Shaping a nanobody against a winged helix-turn-helix regulator

The target is a winged helix-turn-helix transcriptional regulator from Alphaproteobacteria, possibly one domain of a larger protein. Its binding site spans several helices and the adjoining loops, and mixes hydrophobic side chains, charged groups and exposed backbone.

Target sequence: MTPKGVKAAEIASRIVAAVPDEKEFALLRKSWTVPILALTATPQRFSGIRSDLTTITDRALSASLVRLEEREWIKRDINMSERQPFPTYCAANTGIQINHAIDLRA

The binder is a 117-residue nanobody, which starts as: DVQLVESGGGVVQPGGSLRLSCVASGYTSGLAYTGWYRQAPGKEREKVAHIYRSGSTYYADSAKGRFTISRDESKNTVYLQMNSLRPEDTAAYYCRALDSGNPEFYWGQGTLVTVSS

Predicted complex (target, then binder):
């Protein structure tokens, strides 16, 4: 029997014990939350996340990052190491715990 | 569906080296994420390293300085070069990936690494 892929929503159900709040579970279940958190263990630019998830639209990524930032699951910082500063996104707070749960439980 | 096949495990003495390979097939437009994980008997699985499609890498503290993750796009293969191996590195090592186009996560079957004298 060939192993099947695990959809983001199914992974969310598997780790819901780590995020018992109903509002947090609703966010966790959105289609892009788990993929985005998996890709932001280290600071990432919008364009990097966009290129890594080839089927996400700019609108969907932007909306997802806004929701995740509002819940403080992702922190947006300004990287000042280059001539033109640029924003980066990285899992934070509960988002770090979710990222670890994706690694361990999914 | 994506399939991940690990190889390169074996028995090695402390201080030795091994290179693990994870060959991927069946993905839609590439892998957004490929990671190496390990699980020792009686312990929880832990991440060892990962590489994003962009080339950005991450290493767990236990792997830093000793292990290197890399990718050969022409062979659809992600490697874990493990140097200065220690008995505590003994574990089953698993490849995991996230498909970029169809965002599903996949596991390989694992390859066993034993470090003993």
């Amino acid at each position: 029997m060939t192993p099947k892929g695990v959809k983001a929503a199914e992974i969310a159900s598997r780790i819901v014990a780590a995020v018992p709040d109903e509002k947090e579970f609703a966010l966790l279940r959105k289609s892009w939350t788990v993929p985005i958190l998996a890709l932001t263990a280290t600071p990432q630019r919008f364009s990097g996340i966009r290129s890594d998830l080839t089927t996400i639209t700019d609108r969907a990524l932007s909306a997802s990052l806004v929701r995740l930032e509002e819940r403080e699951w992702i922190k947006r910082d300004i990287n000042m190491s280059e001539r033109q500063p640029f924003p980066t996104y990285c899992a934070a707070n509960t988002g770090i715990q979710i990222n670890h749960a994706i690694d361990l439980r999914a | 569906d994506v399939q991940l096949v690990e190889s390169g495990g074996g028995v090695v003495q402390p201080g030795g080296s091994l290179r693990l390979s994870c060959v991927a097939s069946g993905y839609t437009s590439g892998l957004a994420y490929t990671g190496w994980y390990r699980q020792a008997p009686g312990k929880e699985r832990e991440k060892v390293a990962h590489i994003y499609r962009s080339g950005s890498t991450y290493y767990a503290d236990s792997a830093k300085g000793r292990f290197t993750i890399s990718r050969d796009e022409s062979k659809n293969t992600v490697y874990l070069q493990m140097n200065s191996l220690r008995p505590e590195d003994t574990a089953a090592y698993y490849c995991r990936a996230l498909d970029s186009g169809n965002p599903e996560f996949y596991w390989g079957q694992g390859t066993l690494v034993t470090v003993s004298s």

Both chains are numbered sequentially, without an antibody numbering scheme. Every structure and outcome here is computed, and none is measured. Each candidate carries one binder mutation and is compared with the baseline, the best design so far.

Here's my read on Y33F, in CDR1: probably no real change in predicted affinity. Tyr33 only grazes the target's Ala38, Leu39 and Asp103, and phenylalanine still grazes the first two. The hydroxyl seems dispensable.

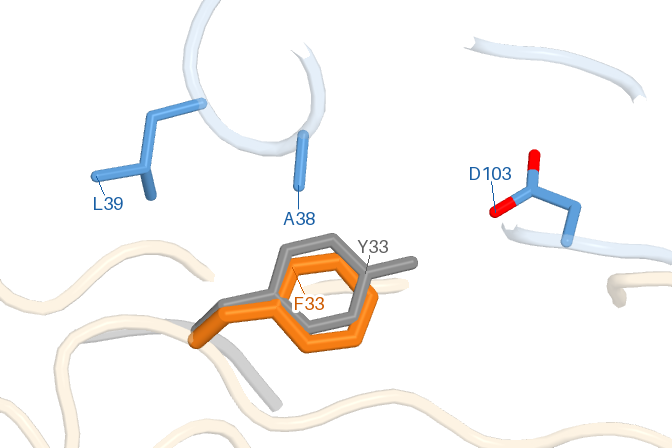
Y33F near the target's Ala38, Leu39 and Asp103, with the old side chain gray, the new one orange and target residues blue. In every panel, a dashed line is a polar contact in that particular model; the discussion ignores those that don't recur across predictions.

In our computational screen, F105Q, in CDR3, is predicted to weaken binding greatly. Phe105 forms a backbone hydrogen bond with the target's Val6 and rests against its Ile11, Val34, Ala38 and Ile102. The mutant cannot be placed reliably, but a polar amide is presumably ill suited to this hydrophobic patch.

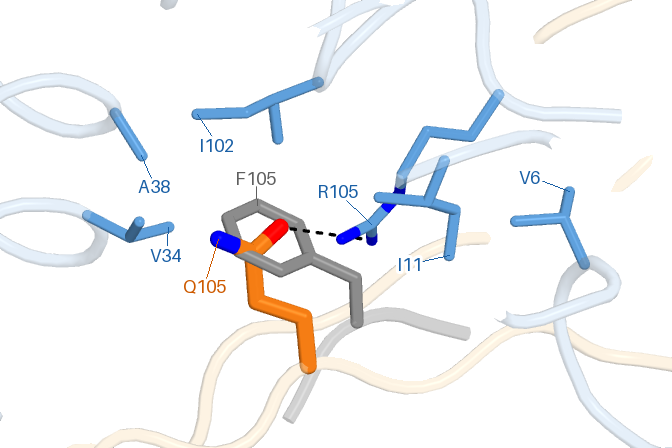
F105Q with the target's Val6, Ile11, Val34, Ala38 and Ile102.

The G101N variant, also in CDR3, is predicted to bind less tightly than the baseline. The backbone of Gly101 hydrogen-bonds to the target's Thr55. With asparagine the binding geometry is uncertain, so crowding is only a possible cause.

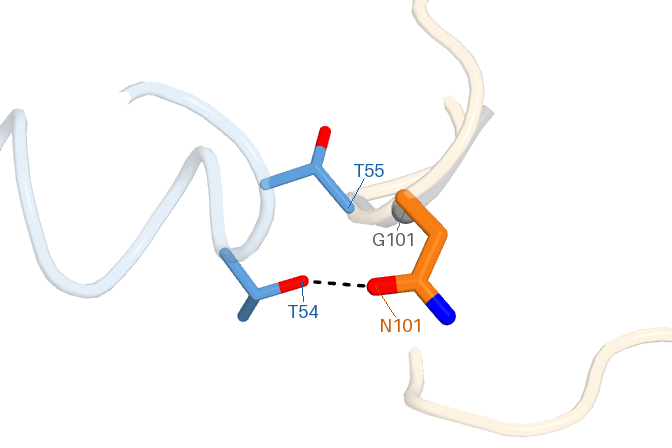
G101N beside the target's Thr54 and Thr55.

Binding is modelled for R96Q, at the base of CDR3, and suffers badly. Arg96 lies against the target's Ile102 and hydrogen-bonds to its backbone. Glutamine yields no trustworthy complex, perhaps because it lacks arginine's reach and charge.

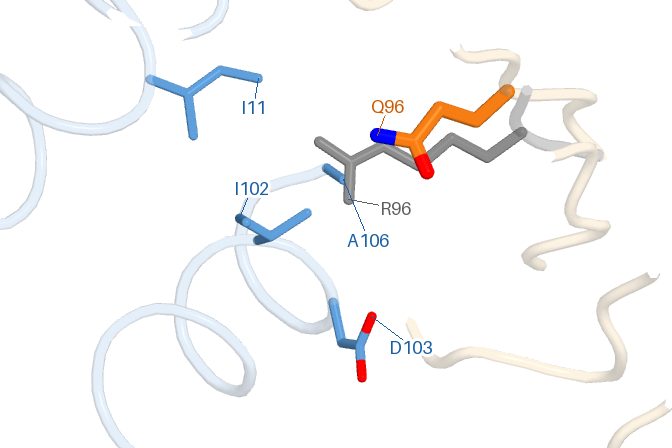
R96Q with the target's Ile11, Ile102, Asp103 and Ala106.

My read on F105A is a probable large loss in predicted affinity. No reliable arrangement emerges without the ring that covers the target's Ile11, Val34, Ala38 and Ile102. Since both alanine and glutamine fare badly, the patch seems to need nonpolar bulk.

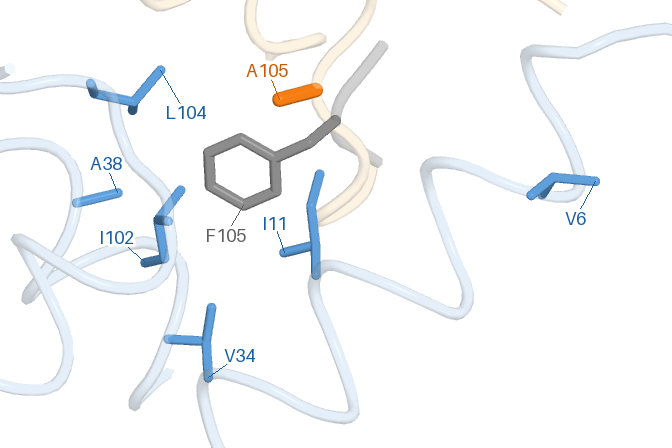
F105A with the target's Val6, Ile11, Val34, Ala38 and Ile102.

In the screen, S100G, in CDR3, is predicted to strengthen binding. Ser100 hydrogen-bonds to the backbone of the target's Asp52, leans on its Thr54 and pairs with the Thr54 backbone. Glycine keeps only that pairing. Lost contacts do not explain a gain, though glycine may let the loop settle more comfortably. S100G enters the baseline.

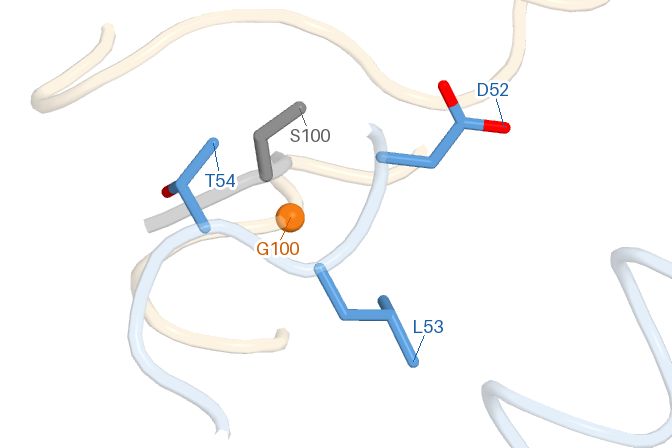
S100G beside the target's Asp52, Leu53 and Thr54.

The Y33L variant is expected to bind more tightly than the baseline. Leucine, like tyrosine, only brushes the target's Ala38 and Leu39, and it no longer reaches Asp103. Elsewhere, the binder's Arg96 gains a salt bridge to the target's Asp103, and its Pro103 gains a backbone hydrogen bond with the target's Ala8. The binder's Tyr52 trades bonds to the target's Ala38 and Ala41 backbone for one to Thr42, while its Ala32 leaves the target's Leu39. Because phenylalanine made no difference, removing the ring may be what lets the interface resettle. Y33L is carried forward.

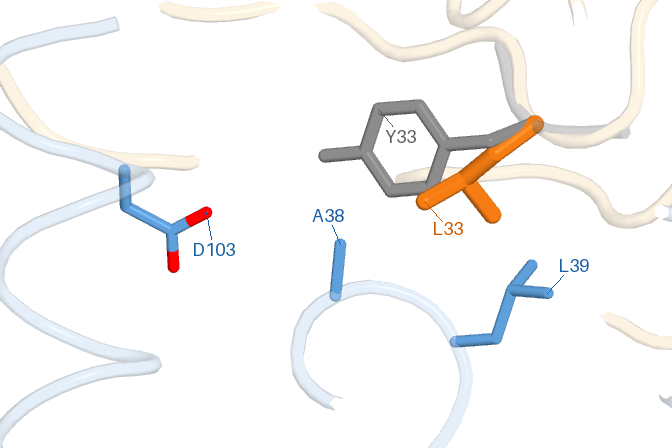
Y33L near the target's Ala38, Leu39 and Asp103.

Binding is computed for L98A, in CDR3, and falls sharply. Leu98 sits against the target's Pro35 and Leu39. The alanine mutant has no dependable placement, and a methyl group is probably too small to cover this nonpolar surface.

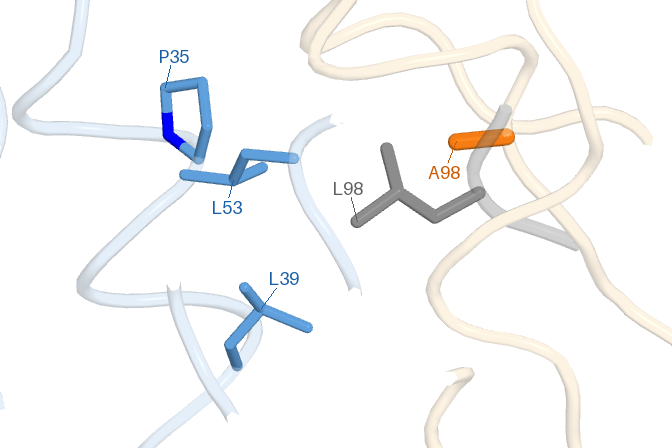
L98A with the target's Pro35, Leu39 and Leu53.

Here's my read on R96D: probably a large drop in predicted affinity. Arg96 bonds to the backbone of the target's Ile102 and forms a salt bridge with its Asp103. Aspartate instead sets negative charge beside Asp103, and the binder's Tyr37 loses its hydrogen bond to that residue. New salt bridges, including one to the target's Arg105, do not compensate. Together with R96Q, this suggests a need for a long, positive side chain.

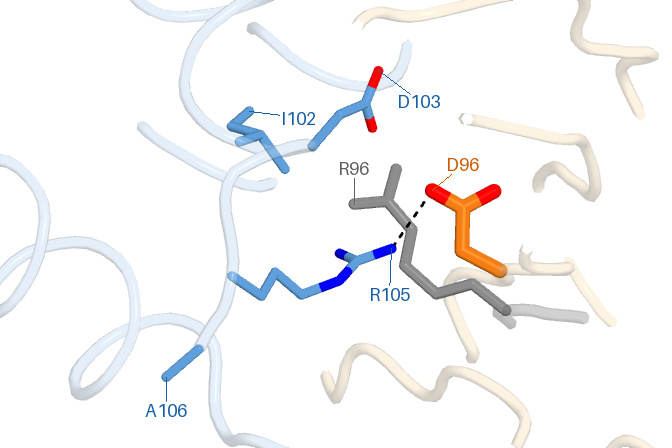
R96D with the target's Ile102, Asp103, Arg105 and Ala106.

Our screen predicts that G101L weakens binding. Leucine keeps the backbone bond to the target's Thr55 and adds contact with its Thr54. However, the binder's Ser29 stops resting on Thr54, and its Pro103 loses the bond with the target's Ala8. The added bulk may displace its neighbours.

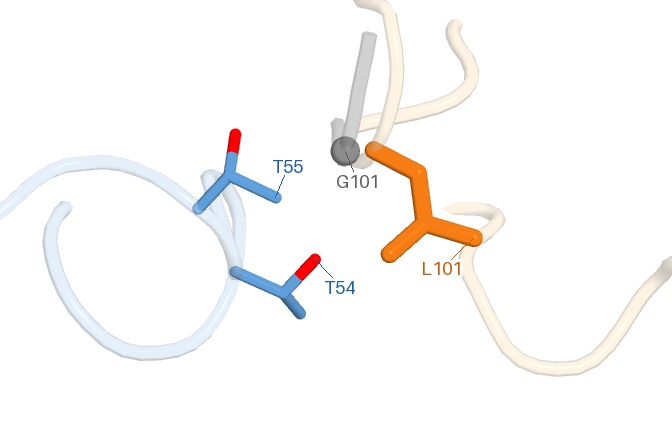
G101L beside the target's Thr54 and Thr55.

The Y52T variant, in CDR2, is predicted to bind far more tightly than the baseline. Tyr52 lies against the target's Leu39 and Gln44 and hydrogen-bonds to its Thr42 and the Leu39 backbone. Threonine keeps only the packing on Leu39, and the binder's Leu98 and Phe105 each shed a contact. In exchange, the binder's Arg53 settles onto the target's Asp52 and Thr54, and the backbone of its Ser54 bonds to Asp52. The smaller residue plausibly lets CDR2 approach more closely. Y52T joins the baseline.

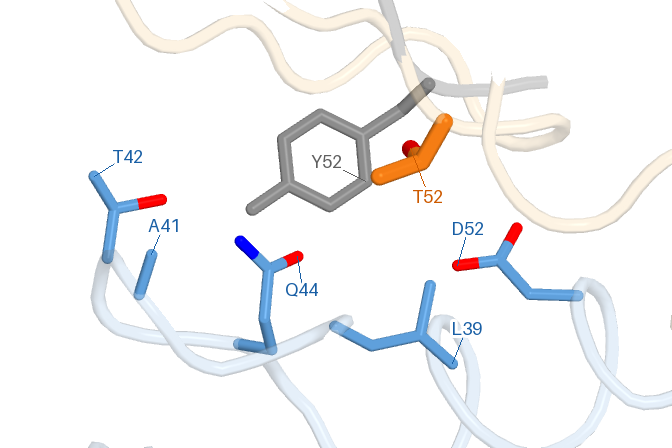
Y52T with the target's Leu39, Ala41, Thr42, Gln44 and Asp52.

Binding is modelled for G101S and is neither helped nor hurt. Serine preserves glycine's backbone bond to the target's Thr55. Set beside asparagine and leucine, this suggests room for a small side chain only. The baseline keeps glycine.

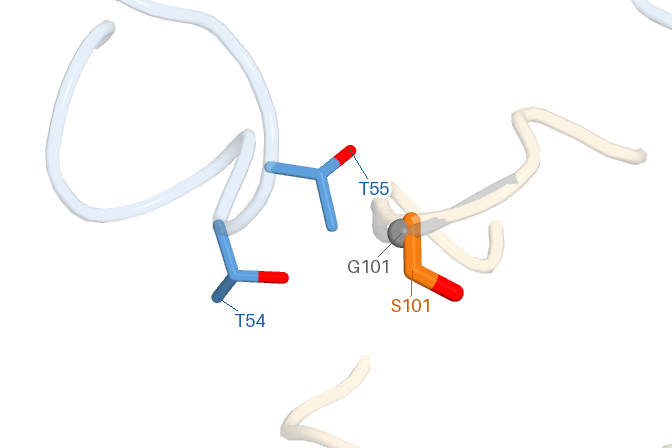
G101S beside the target's Thr54 and Thr55.

My read on S54K, in CDR2, is probably a steep loss in predicted affinity. Ser54 hydrogen-bonds to the target's Asp52 through both backbone and side chain. Lysine keeps only the backbone bond, and farther off the binder's Lys47 loses its salt bridge to the target's Asp103. An acidic neighbour does not guarantee a salt bridge, and a short hydroxyl seems to fit better here.

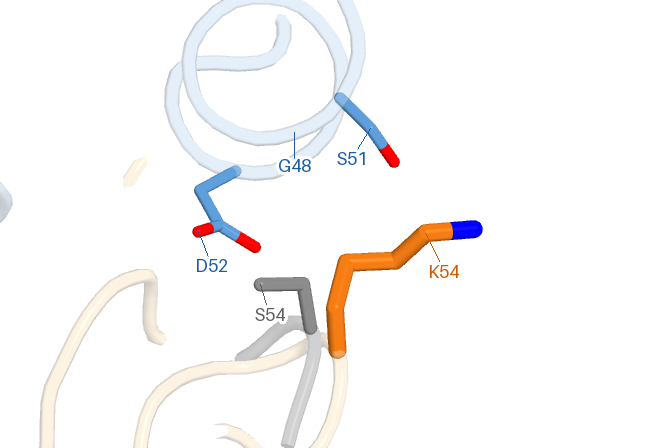
S54K with the target's Gly48, Ser51 and Asp52.

In our computational screen, P103F, in CDR3, is predicted to weaken binding. The binder's Pro103 nestles against the target's Ala8, Trp32 and Pro35 and pairs with the Ala8 backbone. Phenylalanine keeps Trp32 and Pro35 and reaches Ser31 and Leu53, but leaves Ala8 entirely. The binder's Phe105 also loses touch with the target's Ala8 and Ala106, so the ring may push the loop out of position.

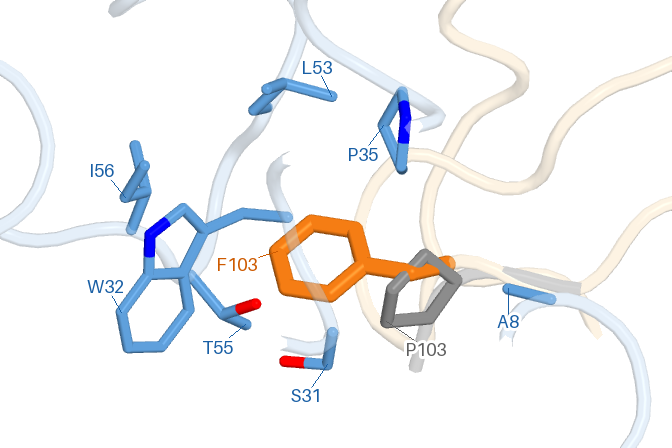
P103F with the target's Ala8, Ser31, Trp32, Pro35 and Leu53.

The P103K variant is expected to bind about as well as the baseline. Lysine lies along the target's Ser31, Trp32 and Pro35 and, unlike phenylalanine, retains the backbone bond with Ala8. That may be why it is tolerated, although the binder's Ser29 and Gly100 lose their bonds to the target's Thr54. Proline stays.

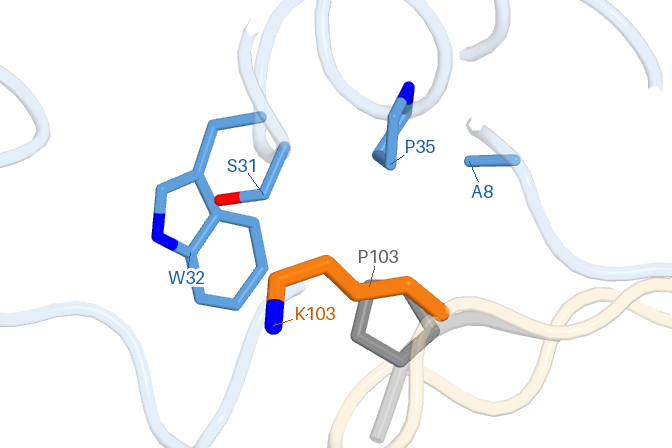
P103K with the target's Ala8, Ser31, Trp32 and Pro35.

Binding is computed for R53K, in CDR2, and comes out about the same. Lysine loses arginine's hydrogen bonds to the target's Ser51 and Asp52 but still lies across its Asp52 and Thr54. Packing by a long, positive side chain may matter more than those bonds. Arginine stays.

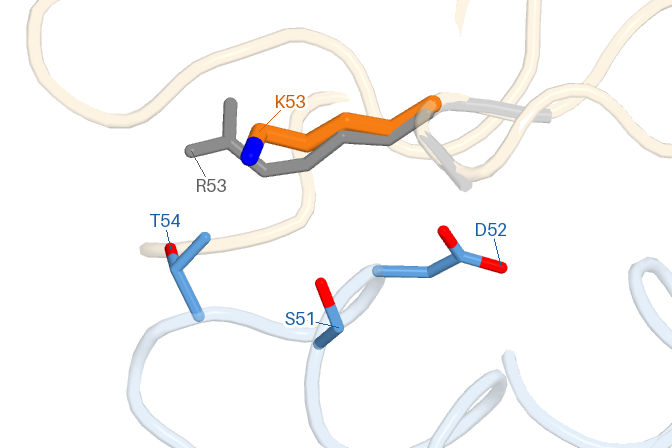
R53K with the target's Ser51, Asp52 and Thr54.

Here's my read on G100R: probably a large loss in predicted affinity. Arginine gives up glycine's backbone pairing with the target's Thr54, instead lying on its Asp52 and Thr54 and bonding to the Ser51 backbone. The binder's Arg53 loses its own bond to Ser51, suggesting competition for space, and its Lys47 loses the salt bridge to the target's Asp103. New contacts with the target's Arg14 and Arg105 do not make up for this.

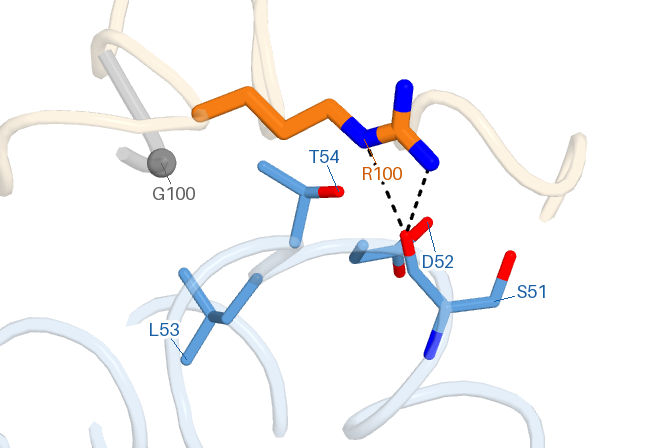
G100R with the target's Ser51, Asp52, Leu53 and Thr54.

The best design overall is Y33L/Y52T/S100G. It is predicted to bind far better than the starting nanobody, and its interface is modelled with confidence.

Final sequence: DVQLVESGGGVVQPGGSLRLSCVASGYTSGLALTGWYRQAPGKEREKVAHITRSGSTYYADSAKGRFTISRDESKNTVYLQMNSLRPEDTAAYYCRALDGGNPEFYWGQGTLVTVSS

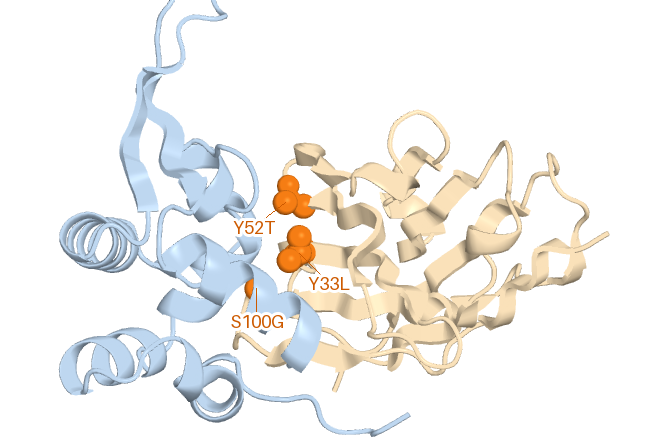
The final complex, with the target pale blue, the binder pale orange and the side chains that differ from the start as orange spheres.

What does this target want? The predictions favor an interface carried by CDR3. The binder needs nonpolar bulk at Phe105, against the target's Ile11, Val34 and Ile102, and at Leu98, against its Pro35. It also needs the long, positive Arg96, which joins the framework's Tyr37 and Lys47 around the target's Asp103. In CDR2, the predictions favor the binder's Ser54 beside the target's Asp52, with arginine or lysine at binder position 53.

Elsewhere on the binder they favor restraint: leucine at 33, threonine at 52, glycine at 100, and glycine or serine at 101. Position 103 accepts proline or lysine, both of which keep the backbone bond to the target's Ala8. The changes to avoid are aromatic rings at 33, 52 and 103, long positive residues at 54 and 100, anything larger than serine at 101, loss of positive charge at 96, and loss of nonpolar bulk at 98 or 105.